# Fitting a nanobody to NudC

How can one binder satisfy a surface where charged side chains, which need polar partners when buried, lie beside aromatic rings that favor nonpolar company? This site on the Nudix hydrolase domain of NudC, the NAD-capped RNA hydrolase of Vibrio atlanticus, poses that problem. All structures and binding outcomes here are computed predictions, not assay results.

Target: PRIFPCIIVAVRNDNKILLAQHPRHKTGMYTVIAGFLEVGETLEQCVAREVKEETGIDVSNIRYFGSQPWAFPSSMMMAFLADYAGGTLKPDYSELSDAQWFDVTSLPDVAPVGTIARQLIENT

Starting nanobody: EVQLVESGGGLVQPGGSLTLSCAASGFTFSHSAMAWYRQAPGKKRELVAYIGSRGTIEYMDSVKGRFTISRDNAKNSVYLQMNSLRAEDTAVYYCAKLTPVLGDSGYGIVAYWGQGTLVTVSS

Here is the predicted structure of the unmutated complex.
Amino acid sequence: PRIFPCIIVAVRNDNKILLAQHPRHKTGMYTVIAGFLEVGETLEQCVAREVKEETGIDVSNIRYFGSQPWAFPSSMMMAFLADYAGGTLKPDYSELSDAQWFDVTSLPDVAPVGTIARQLIENT
Amino acid sequence: EVQLVESGGGLVQPGGSLTLSCAASGFTFSHSAMAWYRQAPGKKRELVAYIGSRGTIEYMDSVKGRFTISRDNAKNSVYLQMNSLRAEDTAVYYCAKLTPVLGDSGYGIVAYWGQGTLVTVSS
């Protein structure tokens, strides 16, 4: 396909946001959770599945925030907000360098200004 | 560390067949989207076939009906069965793991690459 559907999601637990760090980032930047849509699931199901697979966290109140096309490989990033609904944070260290709840008033280095990931973080 | 090791490339006549294999390690293979890309001399690397972790499969138009991508999660392996090969299929074929994360140019998709395996189709 010319465009791959995928999700990104900002998960809130009160004044904290769930952020993850991937080993390929040169700067050690933290960002929201992302994943590719699979056949047979809705976007909201994809959000729940990816958060659970990567971090062990259950979510509720999944709601659409916006979208951003991306060029390589061609994809549509569909952005969501979600609320913590249970589970204990267990980062998938085979995929992630780290995952943590961060206080929204004390964020680590995050996505560049102008990206939909930054807009998600700013609007949680 | 993500490692992807391709094998199965070689010289084949037009109309022939090859099976490419990619052995993967260093990540949760069963949760990852995988792909085959190819790069012919002087051309950009292009997506050939994609396989999602839960059954999504896509092909570039020129290989539909001739190539089949598959995966074996028990063996951490992805395969590309190439049939009815043509001279234009000559390229280095790369196995790739695709991860939607922040890349060098901002948020997007990162590809982890193998070393590649050469496929040459000529008489």

Numbering runs sequentially along each chain, and residues belong to the nanobody unless marked as the target's. Each mutant is built on and compared with the current lead, initially the starting nanobody.

## Mutant 1

In CDR3, Ile109 touches target Phe36 and Pro73, and the Ala111 backbone hydrogen-bonds to target Arg24. Do proline in place of Ile109 and glycine in place of Ala111 strengthen binding?

Prediction: No, binding gets far weaker. No reliable pose emerges, so contacts cannot explain the loss, though both edits could reshape the loop.

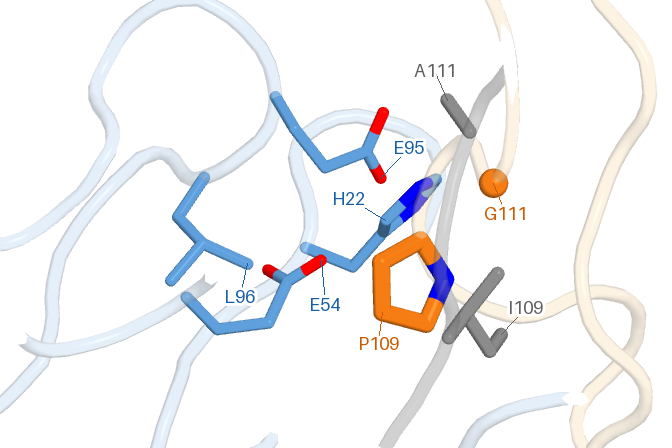
Proline in place of Ile109 and glycine in place of Ala111 (old gray, new orange), with the old binder overlaid on the new pose near target His22 and Glu95 (blue). The close-ups each come from a single predicted structure, whose polar contacts are dashed; a bond that most other predictions lack is treated as absent in the text.

## Mutant 2

Gly52 in CDR2 grazes target Glu38, while Leu102 in CDR3 lies against target His25, Met29, Ala111 and Pro112. How do glutamine in place of Gly52 and glutamate in place of Leu102 affect complex formation?

Prediction: It is disfavored. The pose is uncertain, so crowding at 52 or a buried charge at 102 remains conjecture.

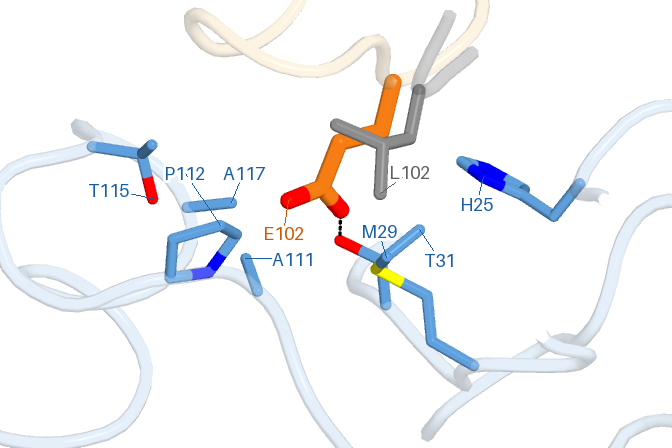
Glutamate in place of Leu102, near target His25, Met29 and Pro112.

## Mutant 3

In CDR3, Pro100 rests on target Ala34, Gly35 and Phe36, and Gly108 brushes target Trp70. Is binding lower or higher with leucine in place of Pro100 and threonine in place of Gly108?

Prediction: Much higher, and this becomes the current lead. Leu100 keeps proline's partners and reaches target Cys6, Val101 gains target Arg24, and Thr108 makes no lasting contact. Leucine plausibly covers these nonpolar strands better, although neither edit is tested alone.

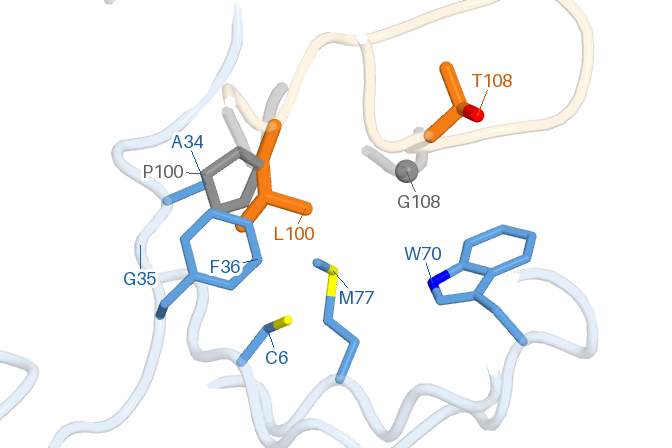
Leucine in place of Pro100 and threonine in place of Gly108, with target Cys6, Phe36 and Trp70.

## Mutant 4

In CDR1, Gly26 and Phe27 skim target Ser94, and Phe27 also skims target Glu95. Would glutamine in place of Gly26 and histidine in place of Phe27 compromise the nanobody's hold?

Prediction: Yes, probably severely. His27 meets target Ser94 and His31 bonds to target Asp92, but Thr28 loses its hydrogen bonds to both. The edits may shift CDR1 out of alignment.

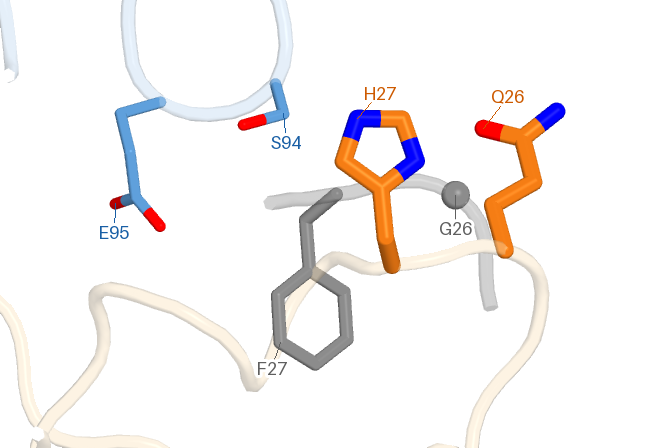
Glutamine in place of Gly26 and histidine in place of Phe27, beside target Ser94 and Glu95.

## Mutant 5

Glu58 in CDR2 forms a salt bridge with target Arg2, while Thr99 in CDR3 has no steady partner. Do asparagine in place of Glu58 and valine in place of Thr99 strengthen binding?

Prediction: Yes, slightly, and both edits carry forward. Asn58 only grazes target Arg2, but Val99 settles against target His22. The added packing may offset the lost bridge.

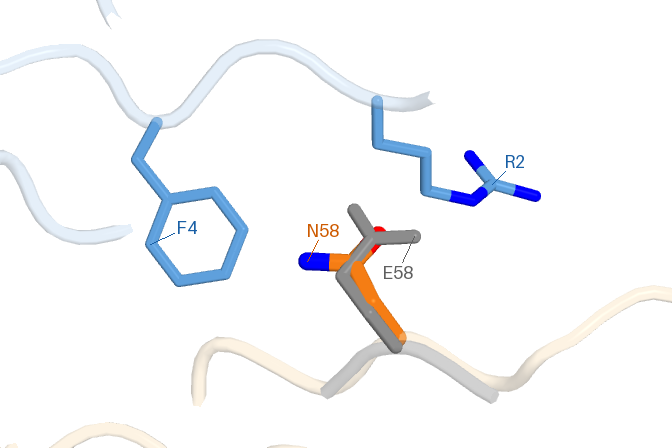
Asparagine in place of Glu58, with target Arg2 and Phe4.

## Mutant 6

His31 in CDR1 touches target Glu53, and Thr56 in CDR2 hydrogen-bonds to target Glu38 and Val39. How do glycine in place of His31 and arginine in place of Thr56 affect complex formation?

Prediction: It is disfavored. Gly31 loses contact. Arg56 reaches target Pro5, but of threonine's hydrogen bonds it keeps only the backbone one to target Glu38. Either loss could be responsible.

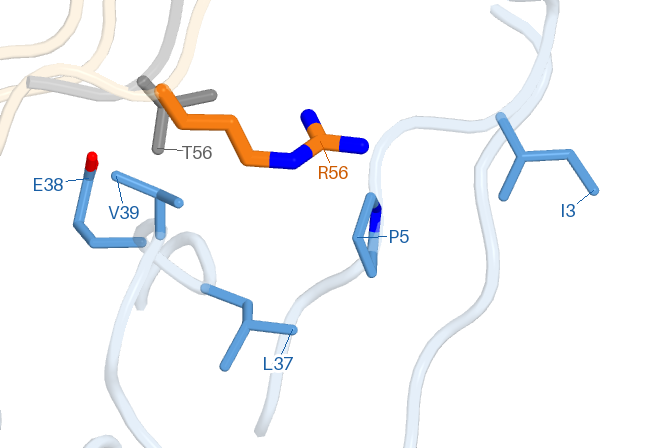
Arginine in place of Thr56, near target Pro5, Glu38 and Val39.

## Mutant 7

Leu102 now sits among target His25, Met29, Thr31, Ala111 and Pro112. Is binding lower or higher with glutamine in place of Leu102?

Prediction: Higher, making this the current lead. Gln102 keeps those neighbors and restores a backbone hydrogen bond to target His25 seen in the starting design, though Tyr107 loses some packing. A neutral, polar side chain may suit this partly polar pocket.

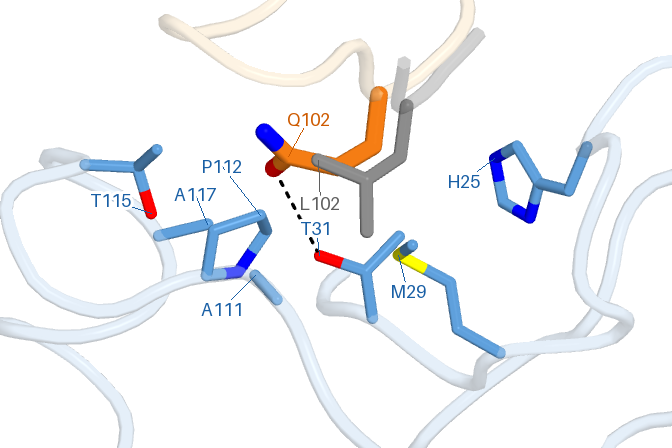
Glutamine in place of Leu102, among target His25, Met29, Thr31 and Pro112.

## Mutant 8

Asn58 now lacks a steady partner, and Val99 touches target His22. Would tyrosine in place of Asn58 and threonine in place of Val99 compromise the hold?

Prediction: Unlikely; the hold stays about the same, and the current lead stands. Tyr58 leans on target Arg2, and Thr99 hydrogen-bonds to target His22. Asp104 gains a salt bridge with target Lys26, while Thr28 loses its bond to target Glu95. These changes may cancel out.

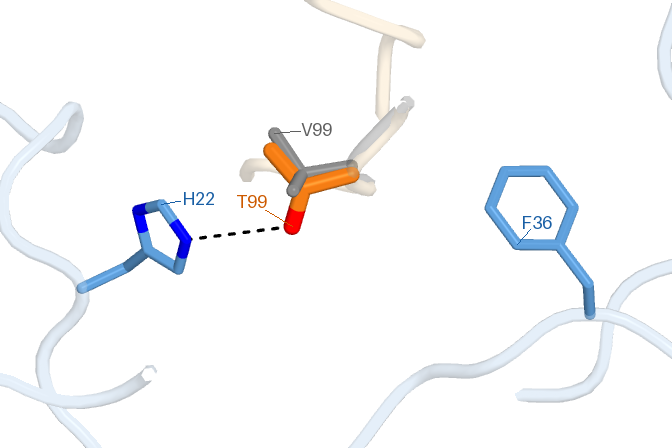
Threonine in place of Val99, with target His22 and Phe36.

## Mutant 9

Asn58 remains unpartnered, while Leu98 in CDR3 presses on target Phe36. Do tryptophan in place of Asn58 and valine in place of Leu98 strengthen binding?

Prediction: No, it gets far weaker. Trp58 meets target Arg2, but the shorter Val98 scarcely reaches target Phe36, and Thr28 loses hydrogen bonds. Poorer coverage of the ring may contribute, though tryptophan's effect cannot be separated.

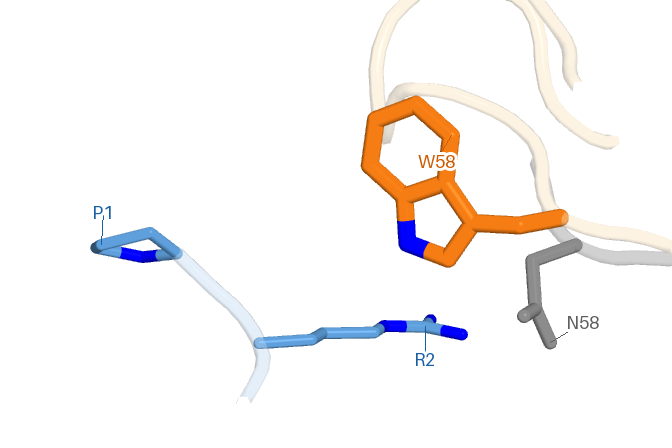
Tryptophan in place of Asn58, beside target Pro1 and Arg2.

## Mutant 10

In CDR3, Leu100 covers target Cys6, Ala34, Gly35 and Phe36, and Ser105 brushes target Trp70 and Thr115. How do proline in place of Leu100 and glycine in place of Ser105 affect complex formation?

Prediction: It is strongly disfavored. Pro100 misses target Cys6 and Gly35, Gly105 stays peripheral, and Gln102 loses its bond to target His25. Together with mutant 3, this suggests that leucine's reach matters.

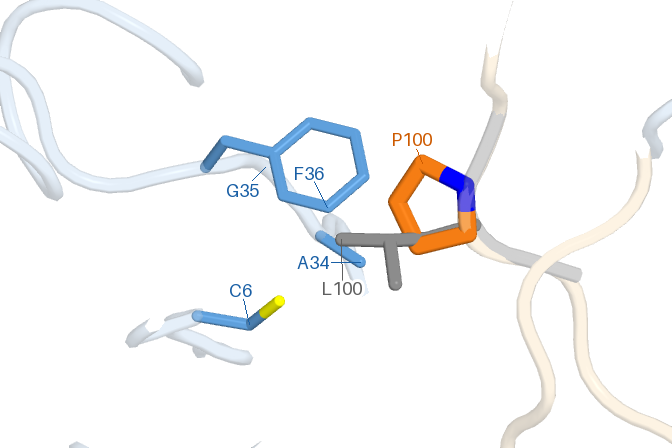
Proline in place of Leu100, with target Cys6, Ala34, Gly35 and Phe36.

## Mutant 11

Gln102 occupies the pocket around target Met29, and Gly103 skims target Pro112 and Thr115. Is binding lower or higher with proline in place of Gln102 and isoleucine in place of Gly103?

Prediction: Much lower. Pro102 stays by target His25 but loses target Met29, Ala111 and Pro112, and Ile103 makes only glancing contacts. Both edits restrict the backbone, perhaps keeping CDR3 from filling the pocket.

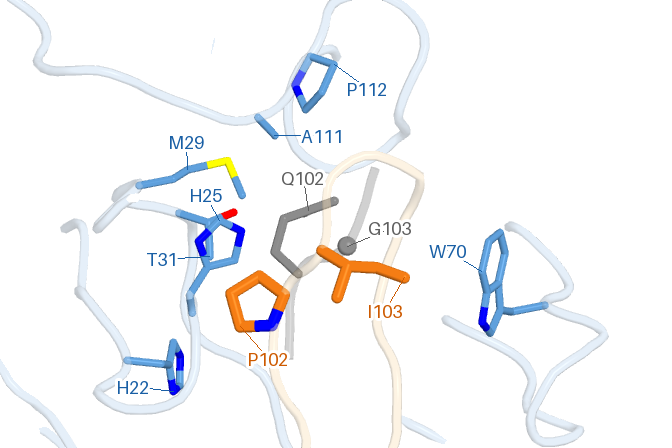
Proline in place of Gln102 and isoleucine in place of Gly103, near target His25, Met29 and Pro112.

## Mutant 12

Ile109 now nestles against target Phe4, Phe36, Pro73 and Ser75. Would proline in place of Ile109, on its own, compromise the hold?

Prediction: Yes, it likely would. Pro109 trades those partners for target Trp70 and Phe72. Its compact ring probably cannot span the patch as isoleucine does, which may also partly explain mutant 1.

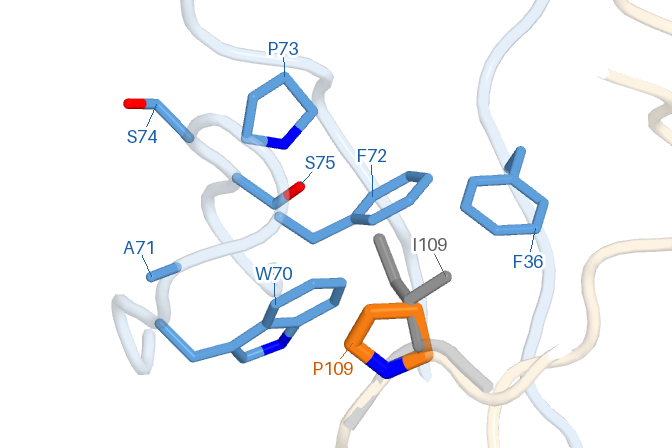
Proline in place of Ile109, with target Phe36, Trp70, Phe72 and Pro73.

## Mutant 13

Ser32 in CDR1 hydrogen-bonds to target Glu95, and Thr108 now touches target Pro73. Do asparagine in place of Ser32 and phenylalanine in place of Thr108 strengthen binding?

Prediction: No, it gets much weaker. Asn32 keeps the bond, while Phe108 only grazes target Trp70 and Phe72. Thr28 and Tyr107 both lose hydrogen bonds, suggesting that added bulk at either position displaces neighbors.

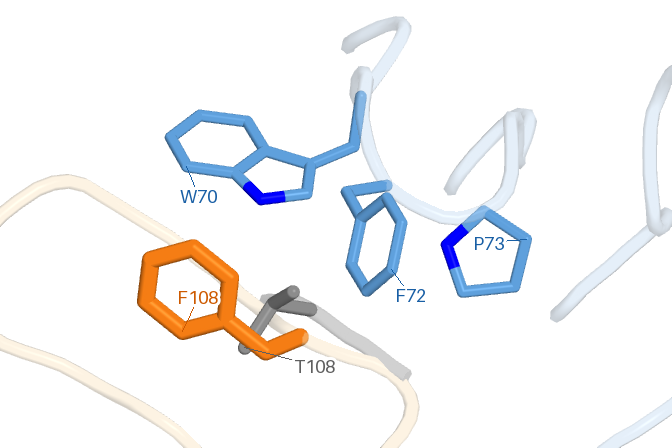
Phenylalanine in place of Thr108, near target Trp70, Phe72 and Pro73.

## Mutant 14

Thr56 both packs against and hydrogen-bonds to target Glu38 and Val39. How does glycine in place of Thr56 affect complex formation?

Prediction: It is disfavored. Gly56 hardly reaches either residue, and Gly55 loses its backbone bond to target Glu38. New bonds elsewhere do not compensate. Threonine's hydroxyl probably helps anchor CDR2, consistent with mutant 6.

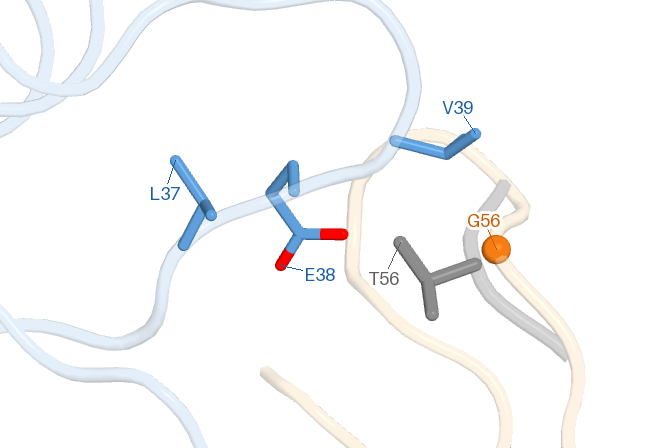
Glycine in place of Thr56, beside target Leu37, Glu38 and Val39.

## Which design comes out ahead?

Mutant 7 is the overall best, carrying Asn58, Val99, Leu100, Gln102 and Thr108. It is predicted to bind far better than the start, with moderate confidence in its modelled interface.

Final nanobody: EVQLVESGGGLVQPGGSLTLSCAASGFTFSHSAMAWYRQAPGKKRELVAYIGSRGTINYMDSVKGRFTISRDNAKNSVYLQMNSLRAEDTAVYYCAKLVLVQGDSGYTIVAYWGQGTLVTVSS

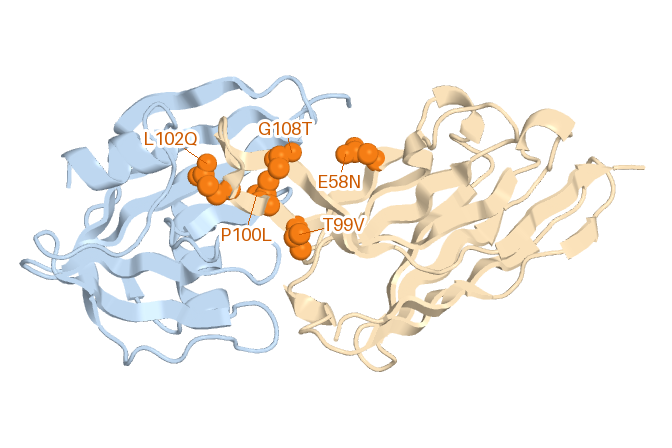
The final complex, with the target pale blue, the nanobody pale orange and changed side chains as orange spheres.

## What does this target want from a binder?

The predictions favor nonpolar side chains with enough reach around target Phe36: leucine at 98 and 100, and isoleucine at 109. At 102, they prefer neutral glutamine to leucine. They also favor keeping small hydrogen-bonding residues by the acidic loops, with Thr56 at target Glu38 and Thr28 at target Asp92, Ser94 and Glu95. Single edits support the choices at 56, 102 and 109; the rest are inferred from paired edits and contacts.

Positions 58 and 99 appear to allow some variety. The predictions argue against proline at 109, probably also at 100 and 102, against removing the Thr56 side chain, and against edits that pull Thr28 away from target Asp92 and Ser94.